Q: What surface of the target does the binder cover? The target is a phosphopantetheine-binding protein from Actinomycetes, and the binder is an 85-residue minibinder.

Target: MCSGNSTPAAELRRSRRTLLKTERTVMISDSVRAIWCRELQRDDISIDEDFFALGGQSVIMVRIQGAFMEELGVEVPMDQLFLNPTVASISAYIESLGAVTQ

Starting binder: PKEELEKLVEYLVKALKEDGVEPEEVEEIRRILESLVDSAMKRGGSVELIIKLLRKMIKSDGFDEELLQKPDRALDEFLREYENQ

This is the structural model for those sequences.
């Protein structure tokens, strides 16, 4: 009998989407970044860039607040938007809200 | 400090009008200022924090620095008076 357990098919199934391991966290920050890019009319926002340094204004922040509610189902208070002025920081705030339950 | 902060918001709105900001824009800014104060107070934010957030909001809205002179002075005076109580 051969040791034919070295099948290429099992190796091919390893062509995986490794994006699944922290998919929820990645999805939130990706969604936040997409909302910011849309509302600020930019396509190259880093997660560490400050909203106000990118030319953000309070009326745009209100639109972002509304988009978080409509698209993510999350009510983000206005003071938290100003206290967490990067994609990374506001995404962490939003994740902390979802940590209560699944 | 709620009533005092609400009076501060009214004074900031008045200062923006006197510096030439359009009435429609002032009303939109008023609602945002009120929302910012309200949410910060509900979270137990200090007056110092609230003043910092108000200043950040006003400066970020792209007004000329001359349009910010009266609002900035009002914020400084409010904080100074509050700290002396």
């Amino acid at each position: 009998m051969c040791s034919g357990n070295s099948t290429p098919a099992a190796e091919l199934r390893r062509s995986r989407r490794t994006l699944l391991k922290t998919e929820r966290t990645v999805m939130i920050s990706d969604s936040v970044r997409a909302i910011w890019c849309r509302e600020l009319q930019r396509d190259d926002i880093s997660i560490d860039e400050d909203f106000f340094a990118l030319g953000g204004q309070s009326v745009i922040m209100v639109r972002i607040q509304g988009a978080f509610m409509e698209e993510l189902g999350v009510e983000v208070p206005m003071d938290q938007l100003f206290l967490n002025p990067t994609v990374a920081s506001i995404s962490a705030y939003i994740e902390s809200l979802g940590a209560v339950t699944q | 400090p709620k009533e005092e902060l609400e009076k501060l918001v009214e004074y900031l709105v008045k200062a923006l009008k006197e510096d030439g900001v359009e009435p429609e824009e002032v009303e939109e800014i008023r609602r945002i200022l009120e929302s910012l104060v309200d949410s910060a107070m509900k979270r137990g934010g200090s007056v110092e924090l609230i003043i910092k957030l108000l200043r950040k909001m006003i400066k970020s809205d792209g007004f000329d620095e001359e349009l910010l002179q009266k609002p900035d002075r009002a914020l400084d005076e409010f904080l100074r008076e509050y700290e002396n109580q």

A: The binder's second and third helices cover a largely helical patch. It includes the target's nonpolar Phe52, Val59, Val62, Met78, Phe82 and Leu83, along with polar Ser58 and acidic Asp79. Every structure and binding outcome here is computed, and none is measured. Each round is compared with the template, the best design so far.

Q: The first round mutates the binder's serine 39 to asparagine, in helix 2. What happens?

A: The mutation is predicted to be deleterious. Ser39 hydrogen-bonds to the side chain and backbone of the target's Asp79. Asparagine touches Pro77 and Asp79 without those bonds, and the binder's Ala40 loses contact with Asp79. The short hydroxyl seems to fit where a longer amide does not.

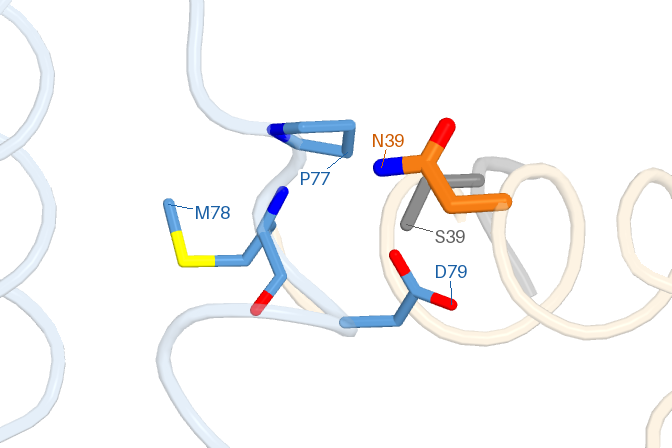
Serine 39 to asparagine near Pro77, Met78 and Asp79, with the old side chain gray, the new one orange and target residues blue. These views use one predicted model apiece and draw its polar contacts as dashes; the discussion ignores those that don't recur across predictions.

Q: What about isoleucine 32 to glutamate, serine 35 to valine, leucine 36 to methionine and serine 39 to alanine together?

A: The calculation strongly disfavors them and finds no reliable binding arrangement. The set puts a charge where Ile32 meets the target's Val59 and Val62, and removes the hydroxyl that bonds to Asp79. Either could hurt, but the mutations cannot be judged separately.

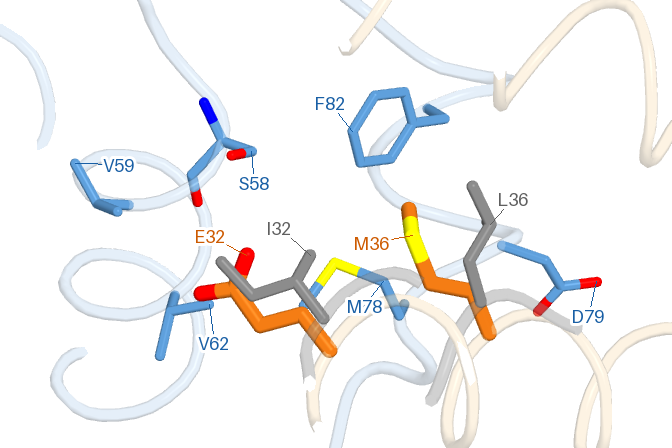
Isoleucine 32 to glutamate and leucine 36 to methionine, overlaid on the template's pose near Val59, Val62, Met78 and Phe82.

Q: And isoleucine 32 to glutamate with serine 39 to tyrosine, arginine 43 to glutamine and leucine 53 to alanine?

A: This is a far poorer predicted binder, and its placement is uncertain. In the template, Arg43 forms a salt bridge with the target's Asp79, and Leu53 rests against Leu83. Glutamine lacks the charge and alanine the reach, though the other mutations may matter as much.

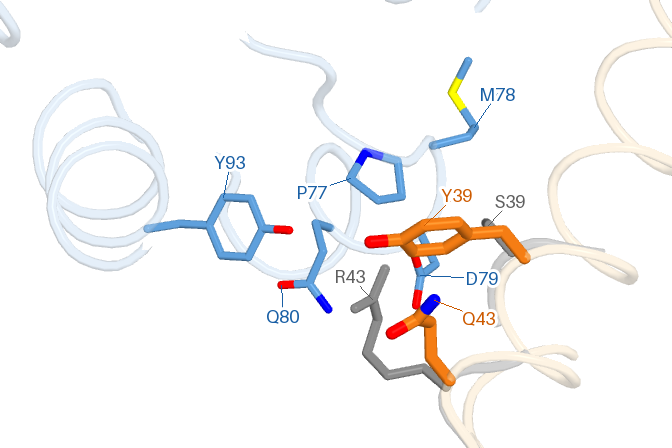
Serine 39 to tyrosine and arginine 43 to glutamine, overlaid on the template's pose near Pro77, Asp79 and Gln80.

Q: How does leucine 36 to asparagine fare alone?

A: It is predicted to be severely deleterious, leaving no dependable model of the complex. Leu36, in helix 2, nestles against the target's Met78, Asp79 and Phe82. A polar amide is probably costly to bury beside methionine and phenylalanine.

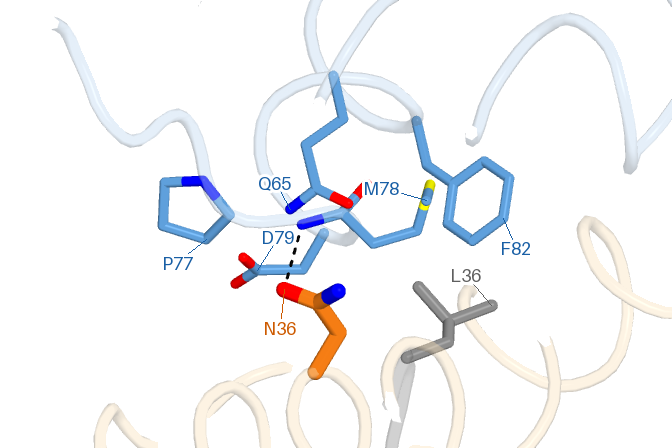
Leucine 36 to asparagine near Met78, Asp79 and Phe82.

Q: Next come isoleucine 32 to histidine, leucine 53 to valine, serine 60 to histidine and aspartate 61 to asparagine.

A: The combination is heavily disfavored by the calculation, which cannot place the binder with confidence. It alters nonpolar contacts on both helices, Ser60's contact with the target's Phe52, and Asp61, which hydrogen-bonds to Ser58. The loss cannot be pinned on any one.

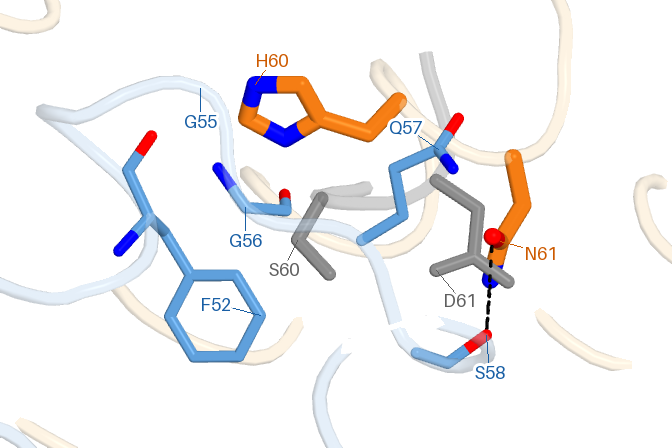
Serine 60 to histidine and aspartate 61 to asparagine near Phe52, Gln57 and Ser58.

Q: What does isoleucine 32 to threonine do?

A: It makes a poorer predicted binder. Isoleucine sits against the target's Ser58, Val59 and Val62, whereas threonine only grazes Ser58, Val62 and Met78. Threonine keeps the branched shape, but its hydroxyl probably suits these valines poorly.

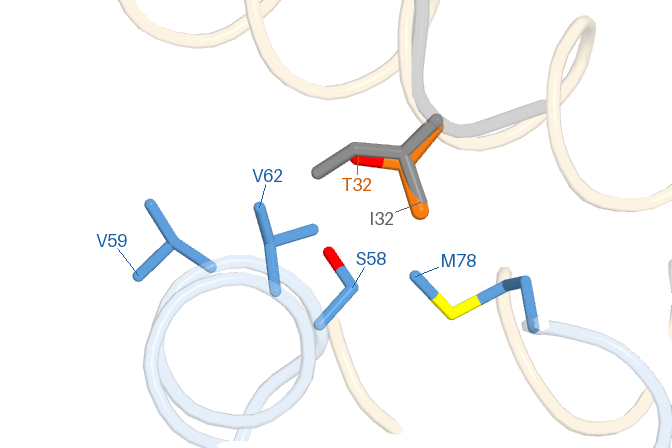
Isoleucine 32 to threonine near Ser58, Val59, Val62 and Met78.

Q: And aspartate 61 to glutamate, in helix 3?

A: That is predicted to be neutral. Glutamate still hydrogen-bonds to the target's Ser58, though the bonds to Gln57 and the Ser58 backbone disappear. Keeping a carboxylate near that hydroxyl may be enough. The template stays.

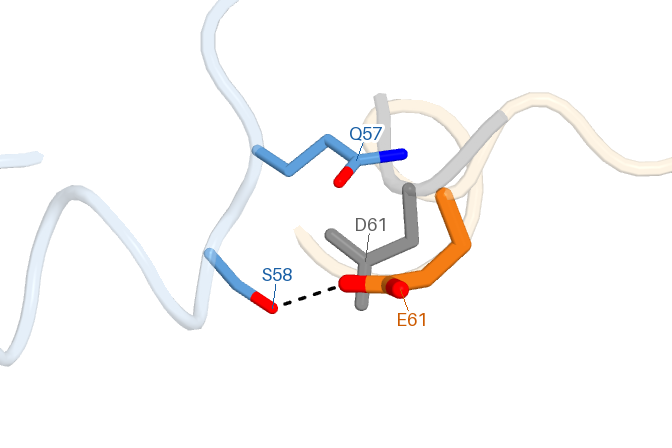
Aspartate 61 to glutamate near Gln57 and Ser58.

Q: Does serine 35 to leucine change anything?

A: The calculation shows no clear preference, so it is not kept. Either residue just brushes the target's Met78, suggesting that the larger side chain finds little to fill. The binder's Ser39 gains a bond to the Met78 backbone and Leu53 reaches Asp79, without evident benefit.

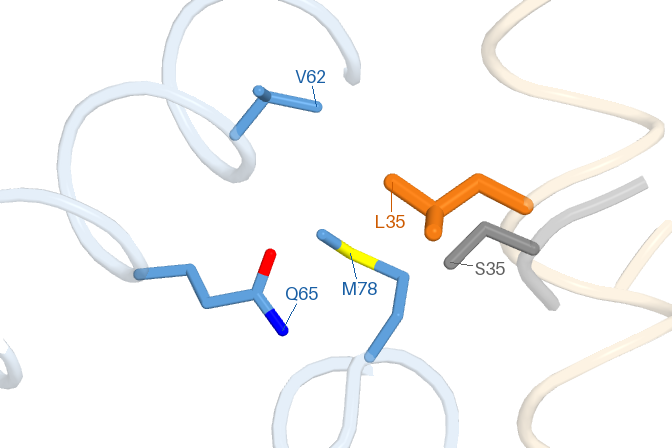
Serine 35 to leucine near Val62, Gln65 and Met78.

Q: What about serine 60 to leucine, in helix 3?

A: The result is a poorer predicted binder. Serine touches the target's Phe52, while leucine also reaches Phe51, Gly56, Gln57, Ser58 and Phe82. Wider contact alone does not explain a loss; the extra bulk may crowd this corner.

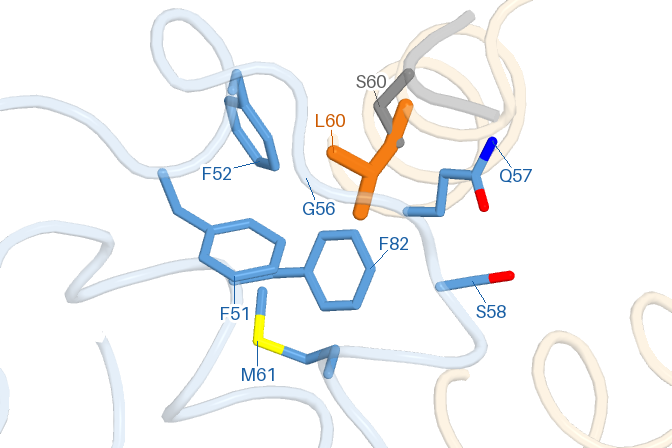
Serine 60 to leucine near Phe51, Phe52, Gln57, Ser58 and Phe82.

Q: The next round takes glycine 45 to glutamine, in a loop. How does it do?

A: It is predicted to be beneficial and enters the template. Glycine has no lasting contact with the target, but glutamine hydrogen-bonds to Asp79, and the binder's Ser39 adds a bond to the Met78 backbone. Another donor beside that carboxylate plausibly explains the gain.

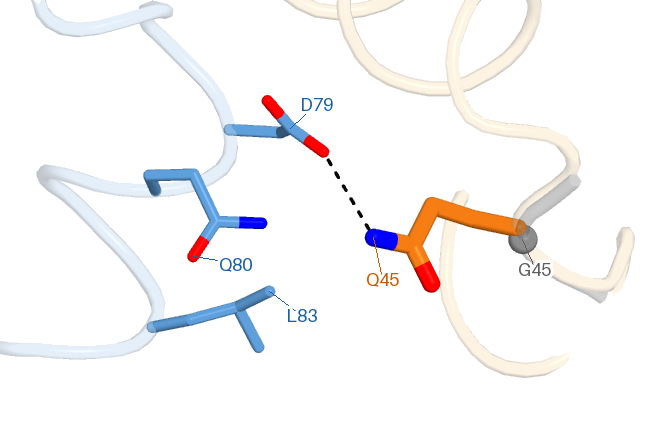
Glycine 45 to glutamine near Asp79, Gln80 and Leu83.

Q: And methionine 57 to alanine, in helix 3?

A: The calculation favors it, so it joins Gln45 in the template. Methionine touches the target's Ser58 and Phe82, and alanine keeps only Phe82. Meanwhile the binder's Ser60 bonds to the Ser58 backbone and Ser35 settles against Met78, though Ser39 loses its Met78 bond. Less bulk may let the helices seat more snugly.

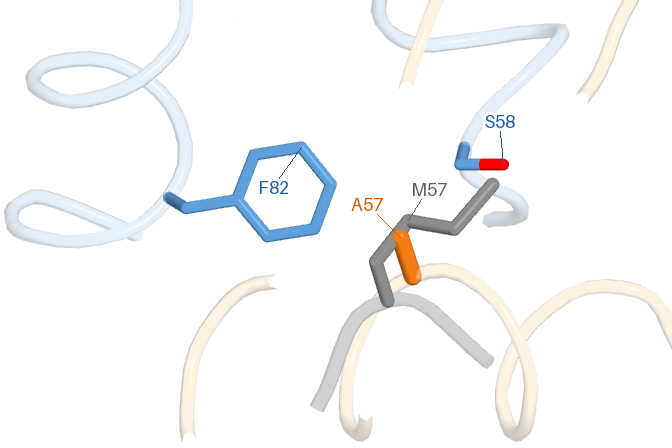
Methionine 57 to alanine near Ser58 and Phe82.

Q: What follows from alanine 40 to glycine, in helix 2?

A: A much poorer predicted binder. Alanine's contact with the target's Asp79 vanishes, the binder shifts position, and Ser39 loses its hydrogen bonds to Asp79. In this template, the methyl group may help hold that end of the helix in place.

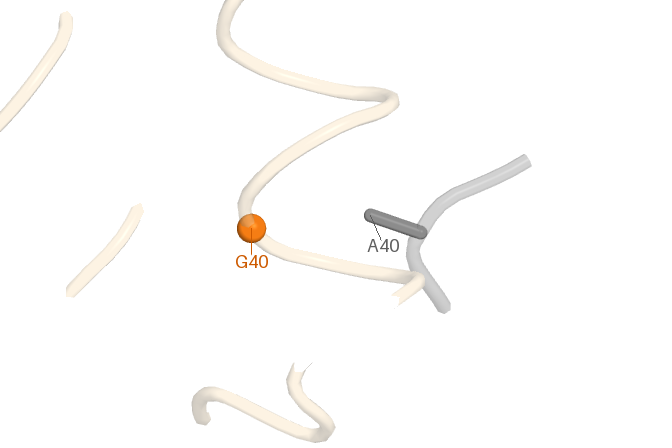
Alanine 40 to glycine, with the earlier binder overlaid on the new pose and no target residue near enough to draw.

Q: How about leucine 49 to threonine, in helix 3?

A: Its predicted effect is neutral, and the template is unchanged. Leucine leans on the target's Leu83, which threonine scarcely reaches, while the binder's Arg43 draws closer to Asp79. Close contact from position 49 appears dispensable.

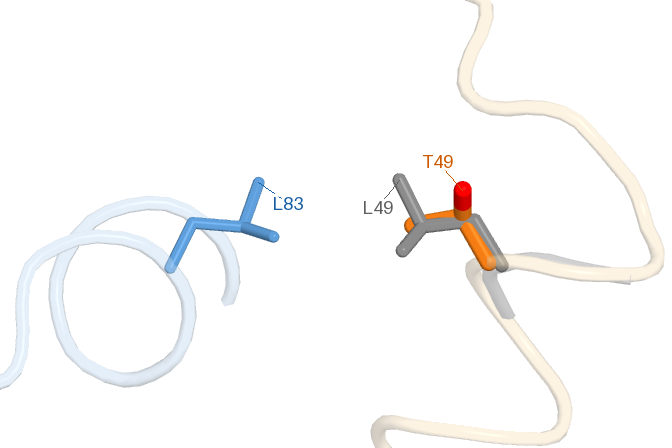
Leucine 49 to threonine near Leu83.

Q: Now take isoleucine 32 to threonine, arginine 43 to methionine, leucine 53 to isoleucine and alanine 57 to methionine.

A: Together they are predicted to be strongly deleterious, and no trustworthy pose emerges. Methionine cannot form Arg43's salt bridge with the target's Asp79. The set also includes the previously disfavored Thr32 and undoes the favored Ala57, so the salt bridge's share is unknown.

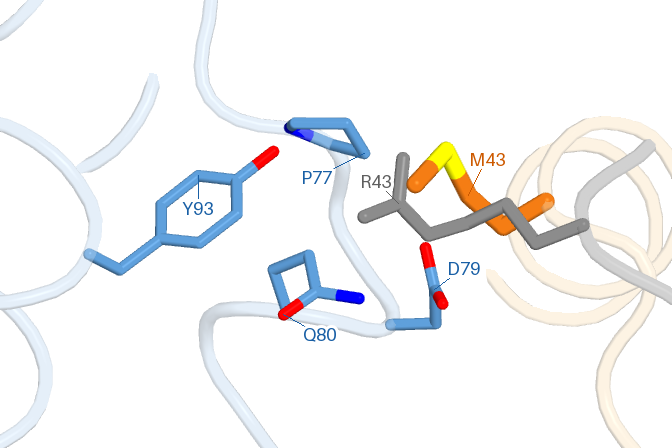
Arginine 43 to methionine near Pro77, Asp79 and Gln80.

Q: And leucine 49 to tyrosine?

A: The calculation disfavors it sharply. Tyrosine still touches the target's Leu83, but the binder's Leu53 loses Leu83, Gln45 loses its bond to Asp79, and Glu28 leaves Val59. Since the smaller threonine is tolerated, the ring probably wedges the surfaces apart.

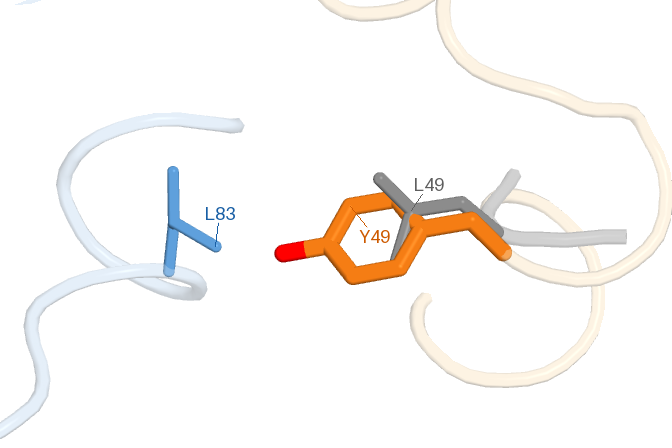
Leucine 49 to tyrosine near Leu83.

Q: What of isoleucine 32 to valine, alanine 40 to glycine, leucine 49 to threonine and aspartate 61 to glutamate together?

A: They give a better predicted binder, and all four enter the template. Val32 keeps the target's Ser58 and Val59 and trades Val62 for Phe82. Glu61 retains the bonds to Ser58 and adds bonds to Gln57 and the Val59 backbone. Gly40 and Thr49 only skim Asp79 and Leu83. Elsewhere, the binder's Leu53 reaches Phe82, the Ala57 backbone bonds to Ser58, and Ser60 meets Gln57, while Leu36 leaves Asp79.

No single mutation earns the credit. Separately, in the calculations, Gly40 is strongly disfavored and Thr49 and Glu61 are neutral, while Val32 is never tried alone. Their effects seem to depend on one another.

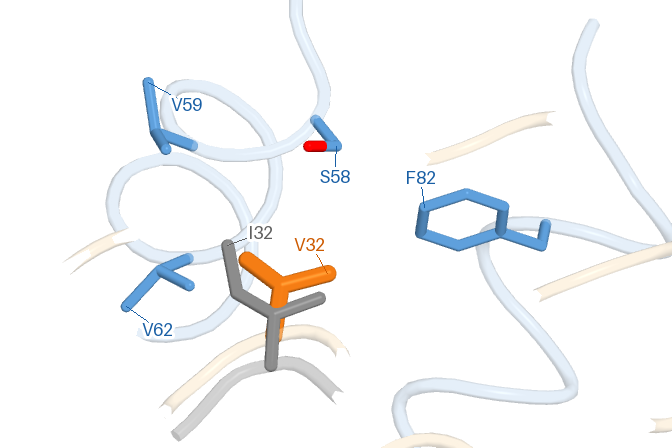
Isoleucine 32 to valine near Ser58, Val59, Val62 and Phe82.

Q: How does lysine 56 to phenylalanine fare, in helix 3?

A: It is predicted to be deleterious. Both side chains lie against the target's Phe52 and Phe82, but with the ring present, the binder's Leu53 loses Phe82 and Ser60 loses Gln57. Flexible lysine may supply nonpolar contact without displacing its neighbors.

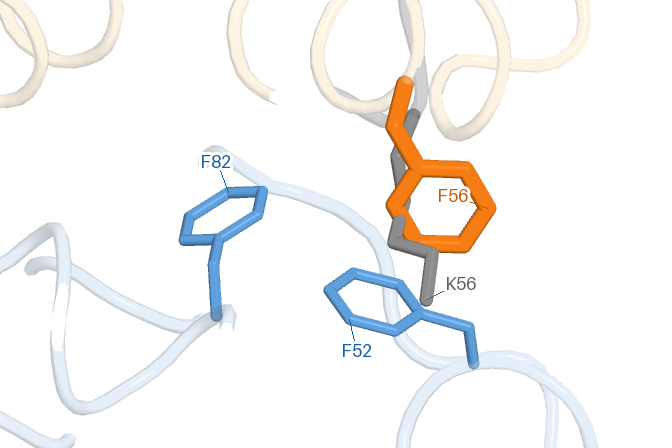
Lysine 56 to phenylalanine near Phe52 and Phe82.

Q: And lysine 70 to glutamate, in helix 4?

A: Predicted binding is about the same, and the mutation is not kept. Neither residue makes sustained contact with the target, which probably explains why reversing the charge matters little.

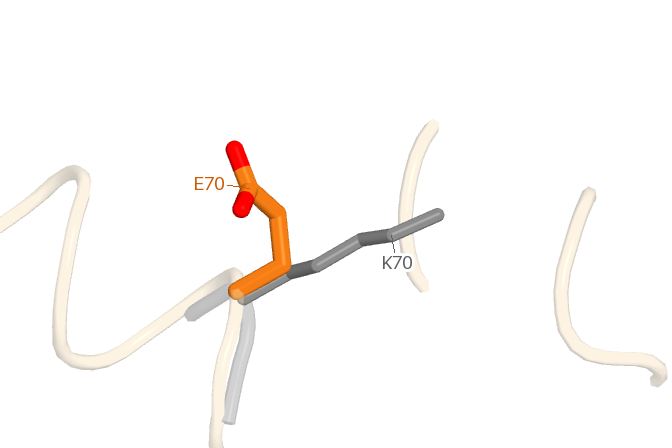
Lysine 70 to glutamate, with no target residue near enough to draw.

Q: Which design is best overall?

A: The template carrying Val32, Gly40, Gln45, Thr49, Ala57 and Glu61. It is a far better predicted binder than the starting design, with a confidently modelled interface.

Final binder: PKEELEKLVEYLVKALKEDGVEPEEVEEIRRVLESLVDSGMKRGQSVETIIKLLRKAIKSEGFDEELLQKPDRALDEFLREYENQ

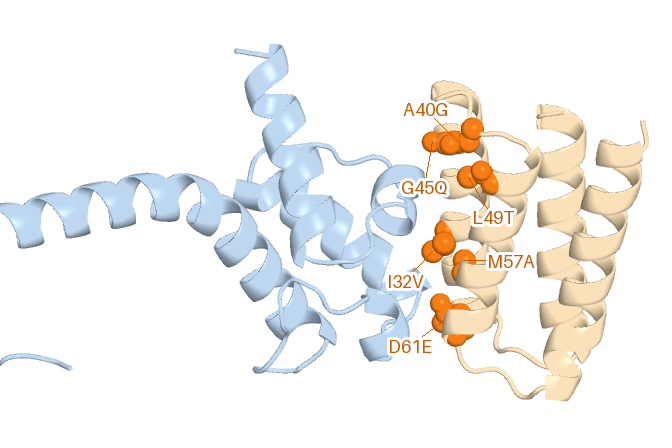
The whole final complex, with the target pale blue, the binder pale orange and side chains that differ from the start as orange spheres.

Q: What does this target want from a binder?

A: The predictions favor a nonpolar center flanked by polar contacts. In the center, the binder's Leu36 covers the target's Met78 and Phe82, Val32 or Ile32 meets Val59, and Leu53 lies against Leu83. Polar replacements at 32 and 36 are disfavored.

On one flank, the target's Asp79 takes hydrogen bonds from the binder's Ser39 and Gln45 and a salt bridge from Arg43, although Arg43 is never mutated alone. On the other, the target's Ser58 and its neighbors pair with an acidic residue at binder position 61.

The predictions also favor small side chains at binder positions 57 and 60 and flexible lysine at 56. They argue against aromatic rings at 49 and 56, asparagine at 39, and glycine at 40 without its accompanying mutations. Against this surface, close fit appears to count for more than added bulk.